Side-chain replacements in an antibody against Tepidimonas chorismate mutase

The target is a chorismate mutase from Tepidimonas, with this sequence: MAATPQPADALPRTMSEVRQRVDALDRALVPLLVQRAHCMHDAARIKQHAHEVRDEARIEAVVHHVRALAVQHGGDADFMETLYRAMMDCFIAYEARLFAQRSRTATDLERP

The starting binder is an antibody Fv: VH: EVQLLQSGAELVRPGALVKLSCKASGFTIINSMMHWVKQRPEQGLEWFGWILPSEEAIIYDPKFQGKASITADTSSNTAYLQLSSLTSEDTAVYYCAGGQNNSTSMEYWGQGTSVTVSS VL: DVLMTQTPLSLPVSLGDQASISCRSSQSLTNLLGDSYLEWYLQKPGQSPKLLIYKASNRASGVPDRFSGSGSGTDFTLKISRVEAEDLGVYYCFQLRTEPKTFGGGTKLEIK

A model of the two together, with the target as the first chain:
Amino acid sequence: MAATPQPADALPRTMSEVRQRVDALDRALVPLLVQRAHCMHDAARIKQHAHEVRDEARIEAVVHHVRALAVQHGGDADFMETLYRAMMDCFIAYEARLFAQRSRTATDLERP
Amino acid sequence: EVQLLQSGAELVRPGALVKLSCKASGFTIINSMMHWVKQRPEQGLEWFGWILPSEEAIIYDPKFQGKASITADTSSNTAYLQLSSLTSEDTAVYYCAGGQNNSTSMEYWGQGTSVTVSS
Amino acid sequence: DVLMTQTPLSLPVSLGDQASISCRSSQSLTNLLGDSYLEWYLQKPGQSPKLLIYKASNRASGVPDRFSGSGSGTDFTLKISRVEAEDLGVYYCFQLRTEPKTFGGGTKLEIK
């Protein structure tokens, strides 16, 4: 039913073809990462305290899920975990910056 | 007061199966990462795995996968460790440990359950 | 698996002395944000282990300030500025950056 492209017929023969495939994948990935980043805006707005920005148990649960997804799609779970931990570190830092900016903006607006 | 109360000592024969319990009070385990840790006589600590019930996630050290089964019953606020096909190498004290909300650290420990496997 | 090597294996001290315990990991425990996923535990004779230090340098609740943790990457140290009788027992480092999570072999702190 749902199938990946046929391996032999779909394999690239040149680095130009590889780069074109990577570019196409990036065009699909970046919008999804932007949507994920928008969730960080929502999380920063909802959270009351800076210490809530990093949820260690949730990070471990996401890694567990991502490893399973990697295997399900024929990927390398160890590689995907490494990538996802780095990505989540970046998103958490982004959320923390947004949290701090909202706090400073609120303080500025309270000036008489 | 936070407490983890583990089931009593077990004296069992090789090849048997045993199920150890760890009942939490003072917090609910649904949002707690609950770990299991083994300590053989006169030896160090060895991590077995964790369960996080709210995420329905379980991780084992591969060395114990198939030997150990970690479960939780959120309605009784109890975590379990089941050990199968017991050998003398399984003679040890088994600890449960966990933390409150968002922690992956072992902030609270049970008193340990001694399992003795003898022929 | 991440190998955790503690030194020394046994550390005899006099009460009031400073004690220093080393833990080395076979790979970095520090993420891109500089958080080190290294903990220290104390197991007193006949007791369950007790968390002393998390994220390499933060004291757990109720832990006296004579305990301090330091280090990053692959090298970590636990120091006790003035050893008291209640500090005797076996100290373990524990890494929780990479599955499976692993303990060091232990360092026994004992009176000369």
């Amino acid at each position: 039913m749902a199938a990946t492209p046929q391996p032999a017929d779909a394999l690239p023969r040149t680095m130009s073809e590889v780069r074109q495939r990577v570019d196409a994948l990036d065009r699909a990935l970046v919008p999804l990462l932007v949507q994920r980043a928008h969730c960080m805006h929502d999380a920063a707005r909802i959270k009351q305290h800076a210490h809530e920005v990093r949820d260690e148990a949730r990070i471990e649960a996401v890694v567990h899920h991502v490893r399973a997804l990697a295997v399900q799609h024929g990927g390398d779970a160890d590689f995907m975990e490494t990538l996802y931990r780095a990505m989540m570190d970046c998103f958490i830092a982004y959320e923390a910056r947004l949290f701090a900016q909202r706090s400073r903006t609120a303080t500025d607006l309270e000036r008489p | 007061e936070v407490q983890l109360l583990q089931s009593g000592a077990e004296l069992v024969r090789p090849g048997a199966l045993v199920k150890l319990s760890c009942k939490a009070s003072g917090f609910t385990i649904i949002n707690s990462m609950m770990h299991w840790v083994k300590q053989r006589p006169e030896q160090g600590l060895e991590w077995f795995g964790w369960i996080l019930p709210s995420e329905e996630a379980i991780i084992y050290d591969p060395k114990f996968q198939g030997k150990a089964s970690i479960t939780a019953d959120t309605s009784s606020n109890t975590a379990y460790l089941q050990l199968s096909s017991l050998t003398s190498e399984d003679t040890a004290v088994y600890y449960c440990a966990g933390g409150q909300n968002n922690s992956t650290s072992m902030e609270y420990w049970g008193q340990g359950t001694s399992v003795t496997v003898s022929s | 698996d991440v190998l955790m090597t503690q030194t020394p294996l046994s550390l005899p001290v006099s009460l009031g002395d400073q004690a220093s315990i080393s833990c080395r990991s076979s790979q970095s425990l520090t993420n891109l944000l500089g958080d080190s996923y290294l903990e220290w535990y104390l197991q007193k004779p006949g007791q369950s282990p007790k968390l002393l230090i998390y994220k390499a340098s933060n004291r757990a609740s109720g832990v006296p300030d004579r305990f301090s943790g330091s280090g990053s990457g692959t090298d970590f140290t636990l120091k006790i500025s003035r050893v008291e009788a209640e500090d005797l027992g076996v100290y373990y480092c524990f890494q929780l950056r990479t599955e499976p999570k692993t303990f060091g072999g232990g360092t026994k702190l004992e009176i000369k």

Heavy-chain residues carry the prefix H:, light-chain residues carry L:, and target residues have no prefix. Numbering runs sequentially along each chain and follows no antibody scheme. All structures here are predictions, and every effect on binding is computed from them rather than measured.

The starting design sits on a mostly helical surface rich in charges. The heavy chain covers the stretch from D55 to H64, where H:M33 and H:W50 rest against E60 and H:E55 forms a salt bridge with R58. The light chain lays CDR-L1 against A86 and D89, hydrogen bonds to R54 and E56 through L:Y37, and pairs L:K101 with E60. This design is the first baseline, and each mutant is compared with the baseline of the moment.

H:E56G is expected to make little difference. The CDR-H2 glutamate has no lasting contact with the target, which may be why it can go, although the glycine mutant has no reliable pose to inspect. The baseline stands.

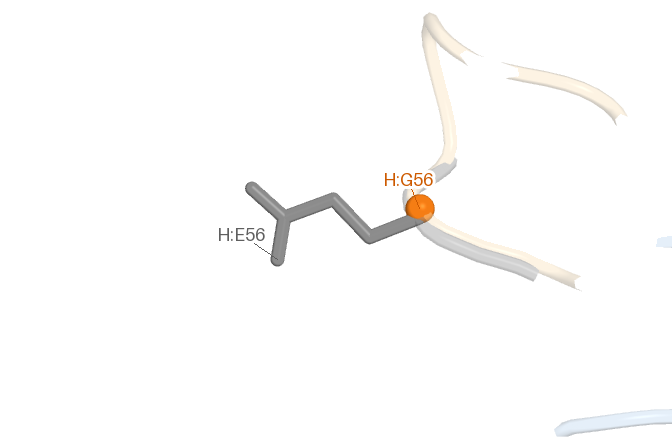
H:E56G has no target residue near enough to draw; close-ups show the old side chain in gray, the new one in orange and target residues in blue. Here and below, any dashes link polar atoms that lie close in one sampled model; a bond that most other predictions lack is treated as absent in the text.

The combination of H:I58T, H:T104K and L:L33N also comes out about even and is not kept. In CDR-H3, the threonine lies against E56 and A57, whereas the lysine reaches along E56 to a salt bridge with E60, close to the like charge of R85. In CDR-L1, asparagine only grazes the D89 that leucine packs against. H:58 skims H64 either way. A gain and a loss may be cancelling.

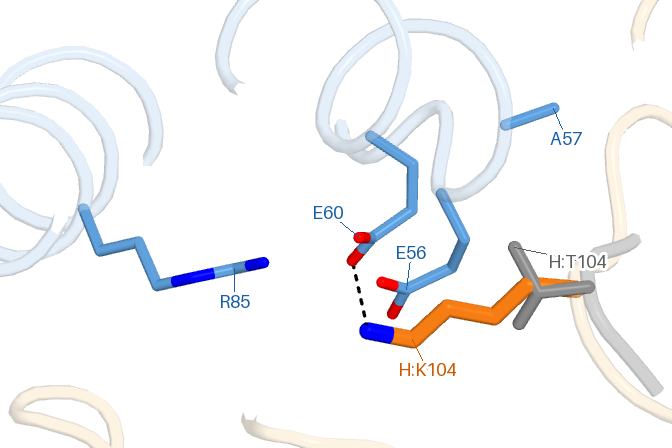
H:T104K is shown with target E56, A57, E60 and R85.

Together, H:N102R and L:L33H are favored by the calculation. The CDR-H3 arginine trades a backbone hydrogen bond with A57 for a salt bridge with D55. The histidine keeps leucine's contact with D89, adds a hydrogen bond to its backbone and extends to A93. Elsewhere, L:R97 gains a salt bridge with D89 and L:E99 meets E81. Both new side chains suit their acidic neighbors, and the pair becomes the baseline.

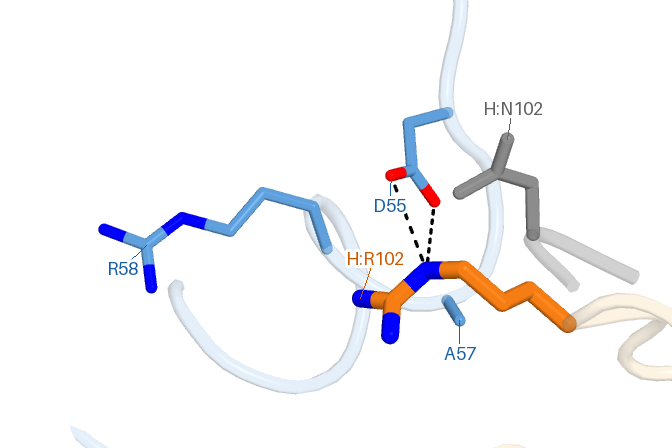
H:N102R is shown with target D55, A57 and R58.

A mutant carrying H:L52Y, L:R97I and L:K101P is expected to hurt badly. It has no dependable pose, so only the old contacts offer clues. H:L52 rests on A57, while in CDR-L3, L:R97 pairs with D89 and L:K101 with E60. Losing both positive charges is a plausible cause, though the bulkier tyrosine or the rigid proline could contribute.

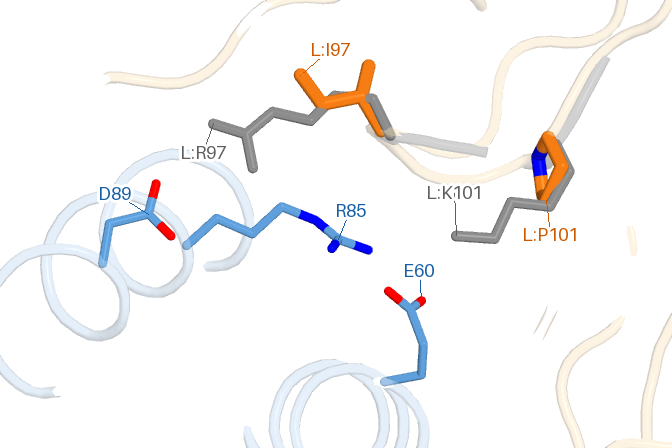
L:R97I and L:K101P are overlaid on the baseline pose with target E60, R85 and D89.

Taken alone, the reversion H:R102N is disfavored. It removes the charge that pairs with D55, and the complex no longer settles into a clear pose. In this background, arginine evidently contributes something that asparagine does not, so it stays.

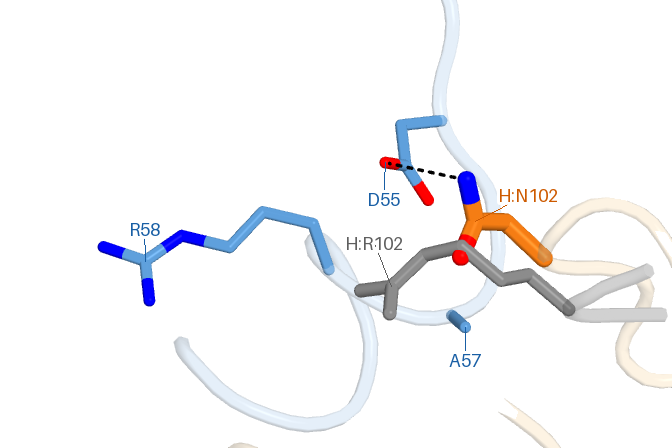
H:R102N is shown with target D55, A57 and R58.

With H:M33E and H:R102N together, the calculation strongly disfavors the mutant, and its placement is uncertain. Beyond the loss of the arginine, a carboxylate replaces the CDR-H1 methionine that leans on E60. Repulsion from that glutamate could explain a larger drop than the reversion gives alone.

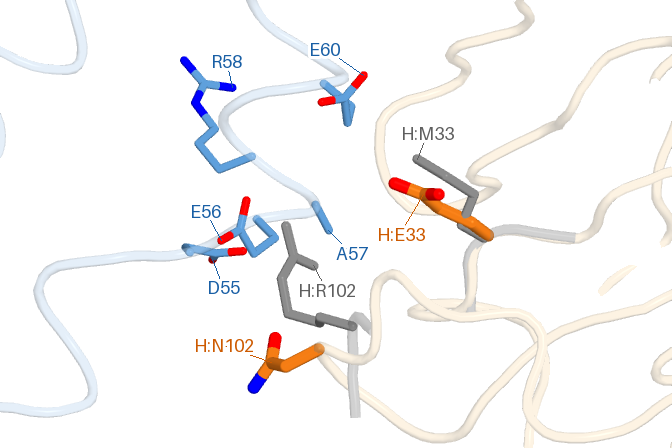
H:R102N and H:M33E are overlaid on the baseline pose with target D55, E56, A57, R58 and E60.

L:N31G, L:L96S and L:K101I are jointly expected to hurt a great deal. They remove an asparagine lying against D89, a leucine at the fringe of E60, and the lysine paired with E60. No trustworthy pose emerges. This mutant again lacks L:K101, but the blame cannot be assigned to one replacement.

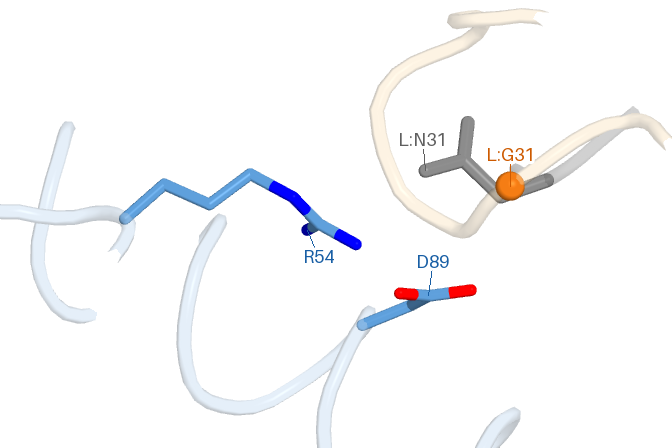
L:N31G is overlaid on the baseline pose with target R54 and D89.

The calculation disfavors the single replacement L:L32N. The baseline leucine in CDR-L1 packs against D89, and the asparagine mutant cannot be placed with confidence. A shorter, polar side chain probably covers this helix face less well.

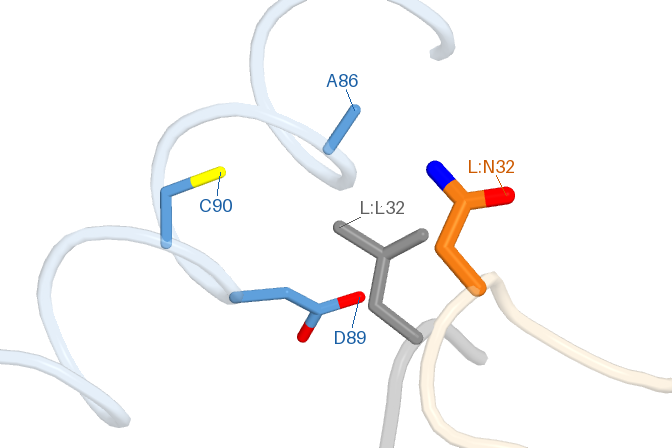
L:L32N is shown with target A86, D89 and C90.

Pairing H:R102S with L:T98L is expected to hurt, and the pose is again unresolved. Serine cannot make the arginine's salt bridge with D55, while the CDR-L3 threonine only brushes E81 and R85. The result is consistent with the earlier loss of this arginine, though the leucine may matter too.

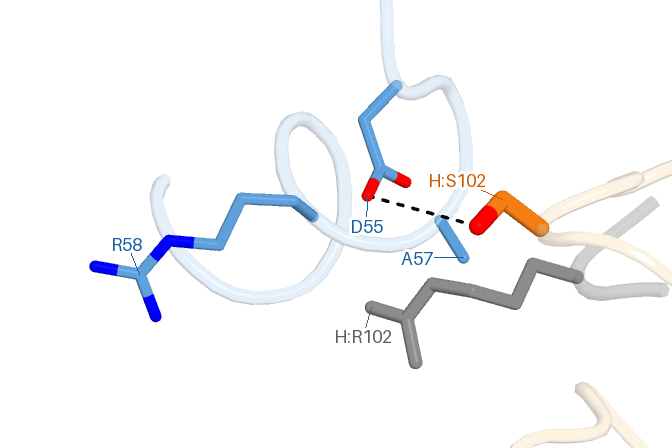
H:R102S is shown with target D55, A57 and R58.

H:R102N, H:T104K and L:P100R in combination are expected to help. Asparagine gives up the salt bridge with D55 but hydrogen bonds to it and to the A57 backbone. Where threonine only touches E56, lysine forms salt bridges with E56 and E60, despite R85 nearby. Neither residue at L:100 holds a contact with the target, and L:R97 loses its pairing with D89.

Since the reversion is disfavored alone, the other replacements appear to more than compensate. The lysine is the visible candidate, but its earlier combination was neutral, and an indirect effect of L:R100 is possible. All three replacements enter the baseline.

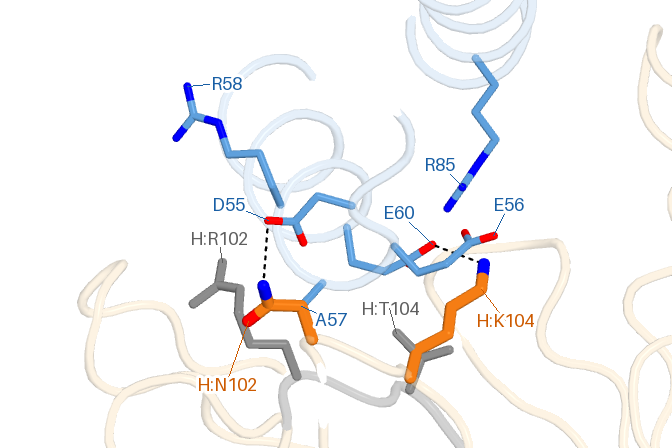
H:R102N and H:T104K are shown with target D55, E56, A57, R58, E60 and R85.

H:S54K is favored by the calculation and is carried forward. Neither serine nor lysine at this CDR-H2 position keeps in touch with the target, so direct contacts do not explain the gain. Its neighbors shift: H:M33 moves from E60 to E56, H:L52 moves from A57 to E60, and H:N102 loses its hydrogen bond to D55. Longer-range attraction to this acidic patch is one possibility.

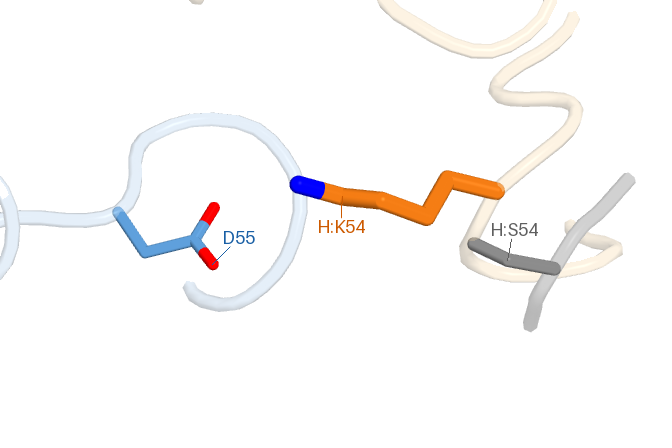
H:S54K is shown with target D55.

On this new baseline, H:E55L is expected to hurt. The glutamate lies along A57, R58 and A61 and forms a salt bridge with R58. Leucine keeps the alanine contacts but loses R58. That pairing seems to be worth more than the cost of sitting near the like-charged D55.

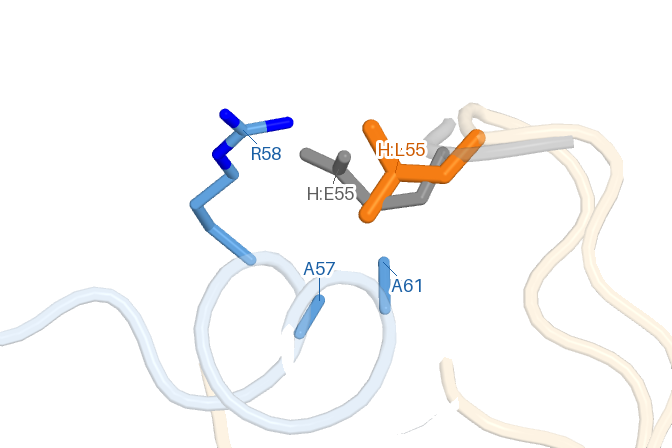
H:E55L is shown with target A57, R58 and A61.

H:W50R is disfavored. The CDR-H2 tryptophan presses against E60, whereas arginine only skims E60 and H64 and forms no salt bridge. A broad ring apparently serves this spot better than a flexible positive side chain, even beside an acid.

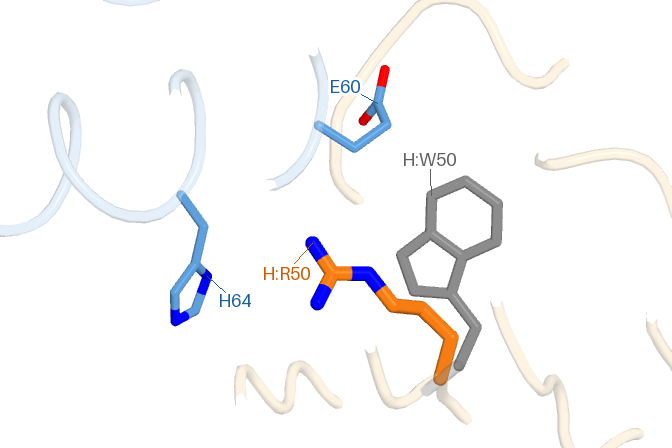
H:W50R is shown with target E60 and H64.

The calculation disfavors H:E55M combined with H:K104L. Methionine still lies along A57, R58 and A61, and leucine still touches E56, but the salt bridges with R58 and E60 are gone. Their effects cannot be separated, yet the result suggests that packing does not substitute for charge pairing here.

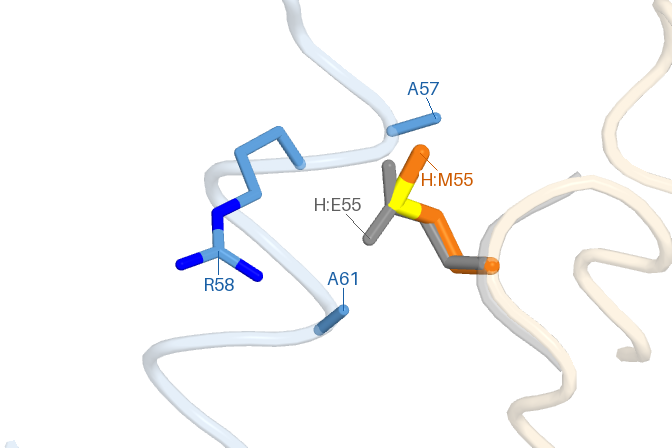
H:E55M is shown with target A57, R58 and A61.

Made together, H:I58L, L:Y37F and L:K101R are expected to hurt substantially, conservative as each is. Phenylalanine lacks the hydroxyl with which the CDR-L1 tyrosine hydrogen bonds to R54. Arginine keeps the salt bridge with E60 but comes close to R85, and H:58 goes from a glancing contact with H64 to a backbone hydrogen bond. The lost hydroxyl and the crowding of positive charges are both suspects.

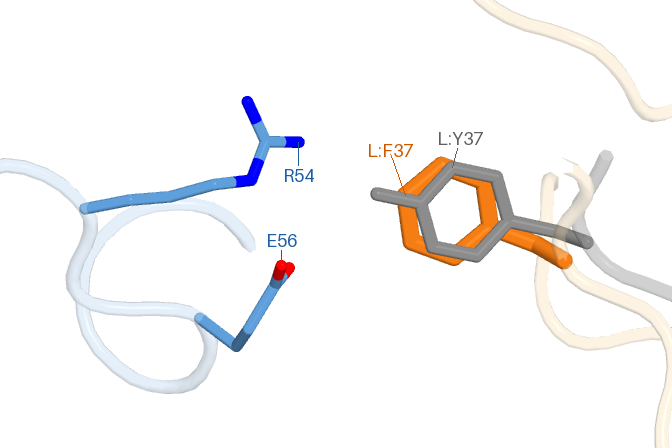
L:Y37F is shown with target R54 and E56.

H:E55I with L:Y37R is strongly disfavored and yields no credible pose. Isoleucine cannot pair with R58, and arginine puts a positive charge where tyrosine hydrogen bonds to R54. Either change could weaken the hold on this arginine-bearing end of the site.

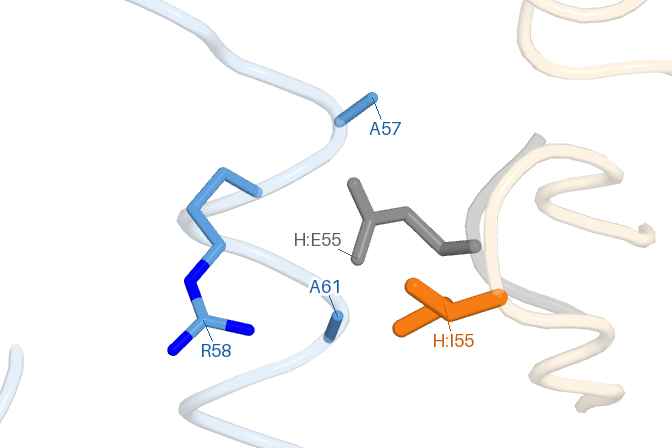
H:E55I is shown with target A57, R58 and A61.

For H:L52Y with L:H33N, the expected effect is to hurt. Tyrosine rests on A57 where leucine rests on E60. Asparagine loses the histidine's packing and its hydrogen bond to the D89 backbone, staying only loosely near R54 and D89. The thinner CDR-L1 contact is a reasonable explanation, but the tyrosine is not cleared.

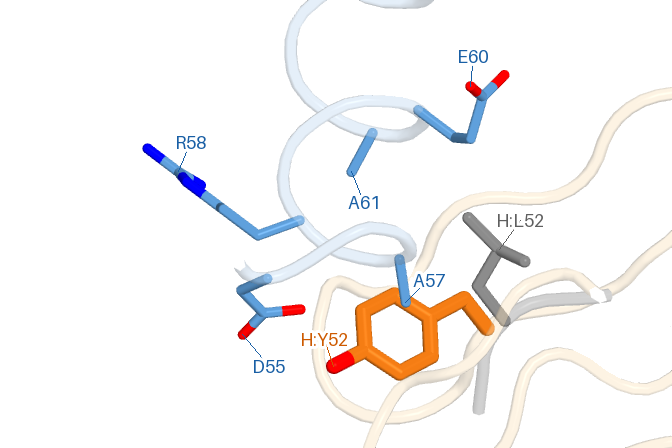
H:L52Y is shown with target D55, A57, R58, E60 and A61.

The best design is the baseline reached with H:S54K. It differs from the start by H:S54K, H:T104K, L:L33H and L:P100R, with H:102 back to asparagine. The calculation favors it strongly over the start, and its predicted interface is of moderate confidence.

Its sequence is: VH: EVQLLQSGAELVRPGALVKLSCKASGFTIINSMMHWVKQRPEQGLEWFGWILPKEEAIIYDPKFQGKASITADTSSNTAYLQLSSLTSEDTAVYYCAGGQNNSKSMEYWGQGTSVTVSS VL: DVLMTQTPLSLPVSLGDQASISCRSSQSLTNLHGDSYLEWYLQKPGQSPKLLIYKASNRASGVPDRFSGSGSGTDFTLKISRVEAEDLGVYYCFQLRTERKTFGGGTKLEIK

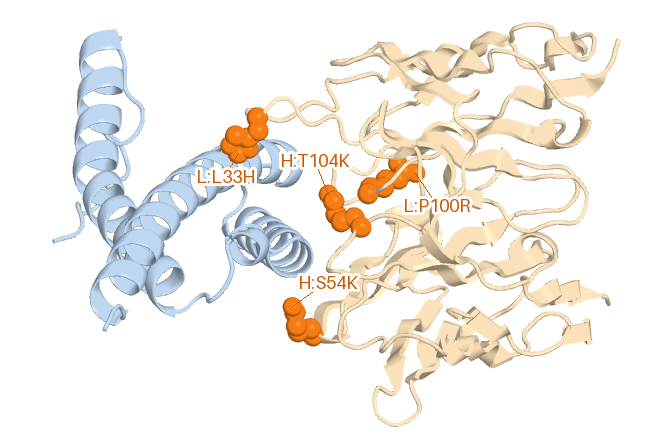
The final complex is shown with the target in pale blue, the binder in pale orange and side chains that differ from the start as orange spheres.

The predictions favor a binder that matches this target's charges locally. Around E56 and E60, they favor lysines at H:104 and L:101, with tryptophan at H:50 and methionine at H:33 for packing. R58 calls for glutamate at H:55, and R54 for a hydrogen-bonding partner such as L:Y37. Against A86 and D89, the preferred residues are leucine at L:32 and histidine at L:33. Arginine at H:102 helps with D55 in one background, but asparagine serves once H:K104 and L:R100 are present. Those two residues are also accompanied by a favored lysine at H:54, whose benefit has no direct contact to explain it.

The support for H:W50, H:K54, H:E55 and L:L32 comes from single replacements, while the other lasting preferences rest on combinations. The predictions argue against replacing salt-bridging residues with hydrophobic ones, placing an acid against E60, and giving up close packing at H:50 or L:32 for a polar side chain.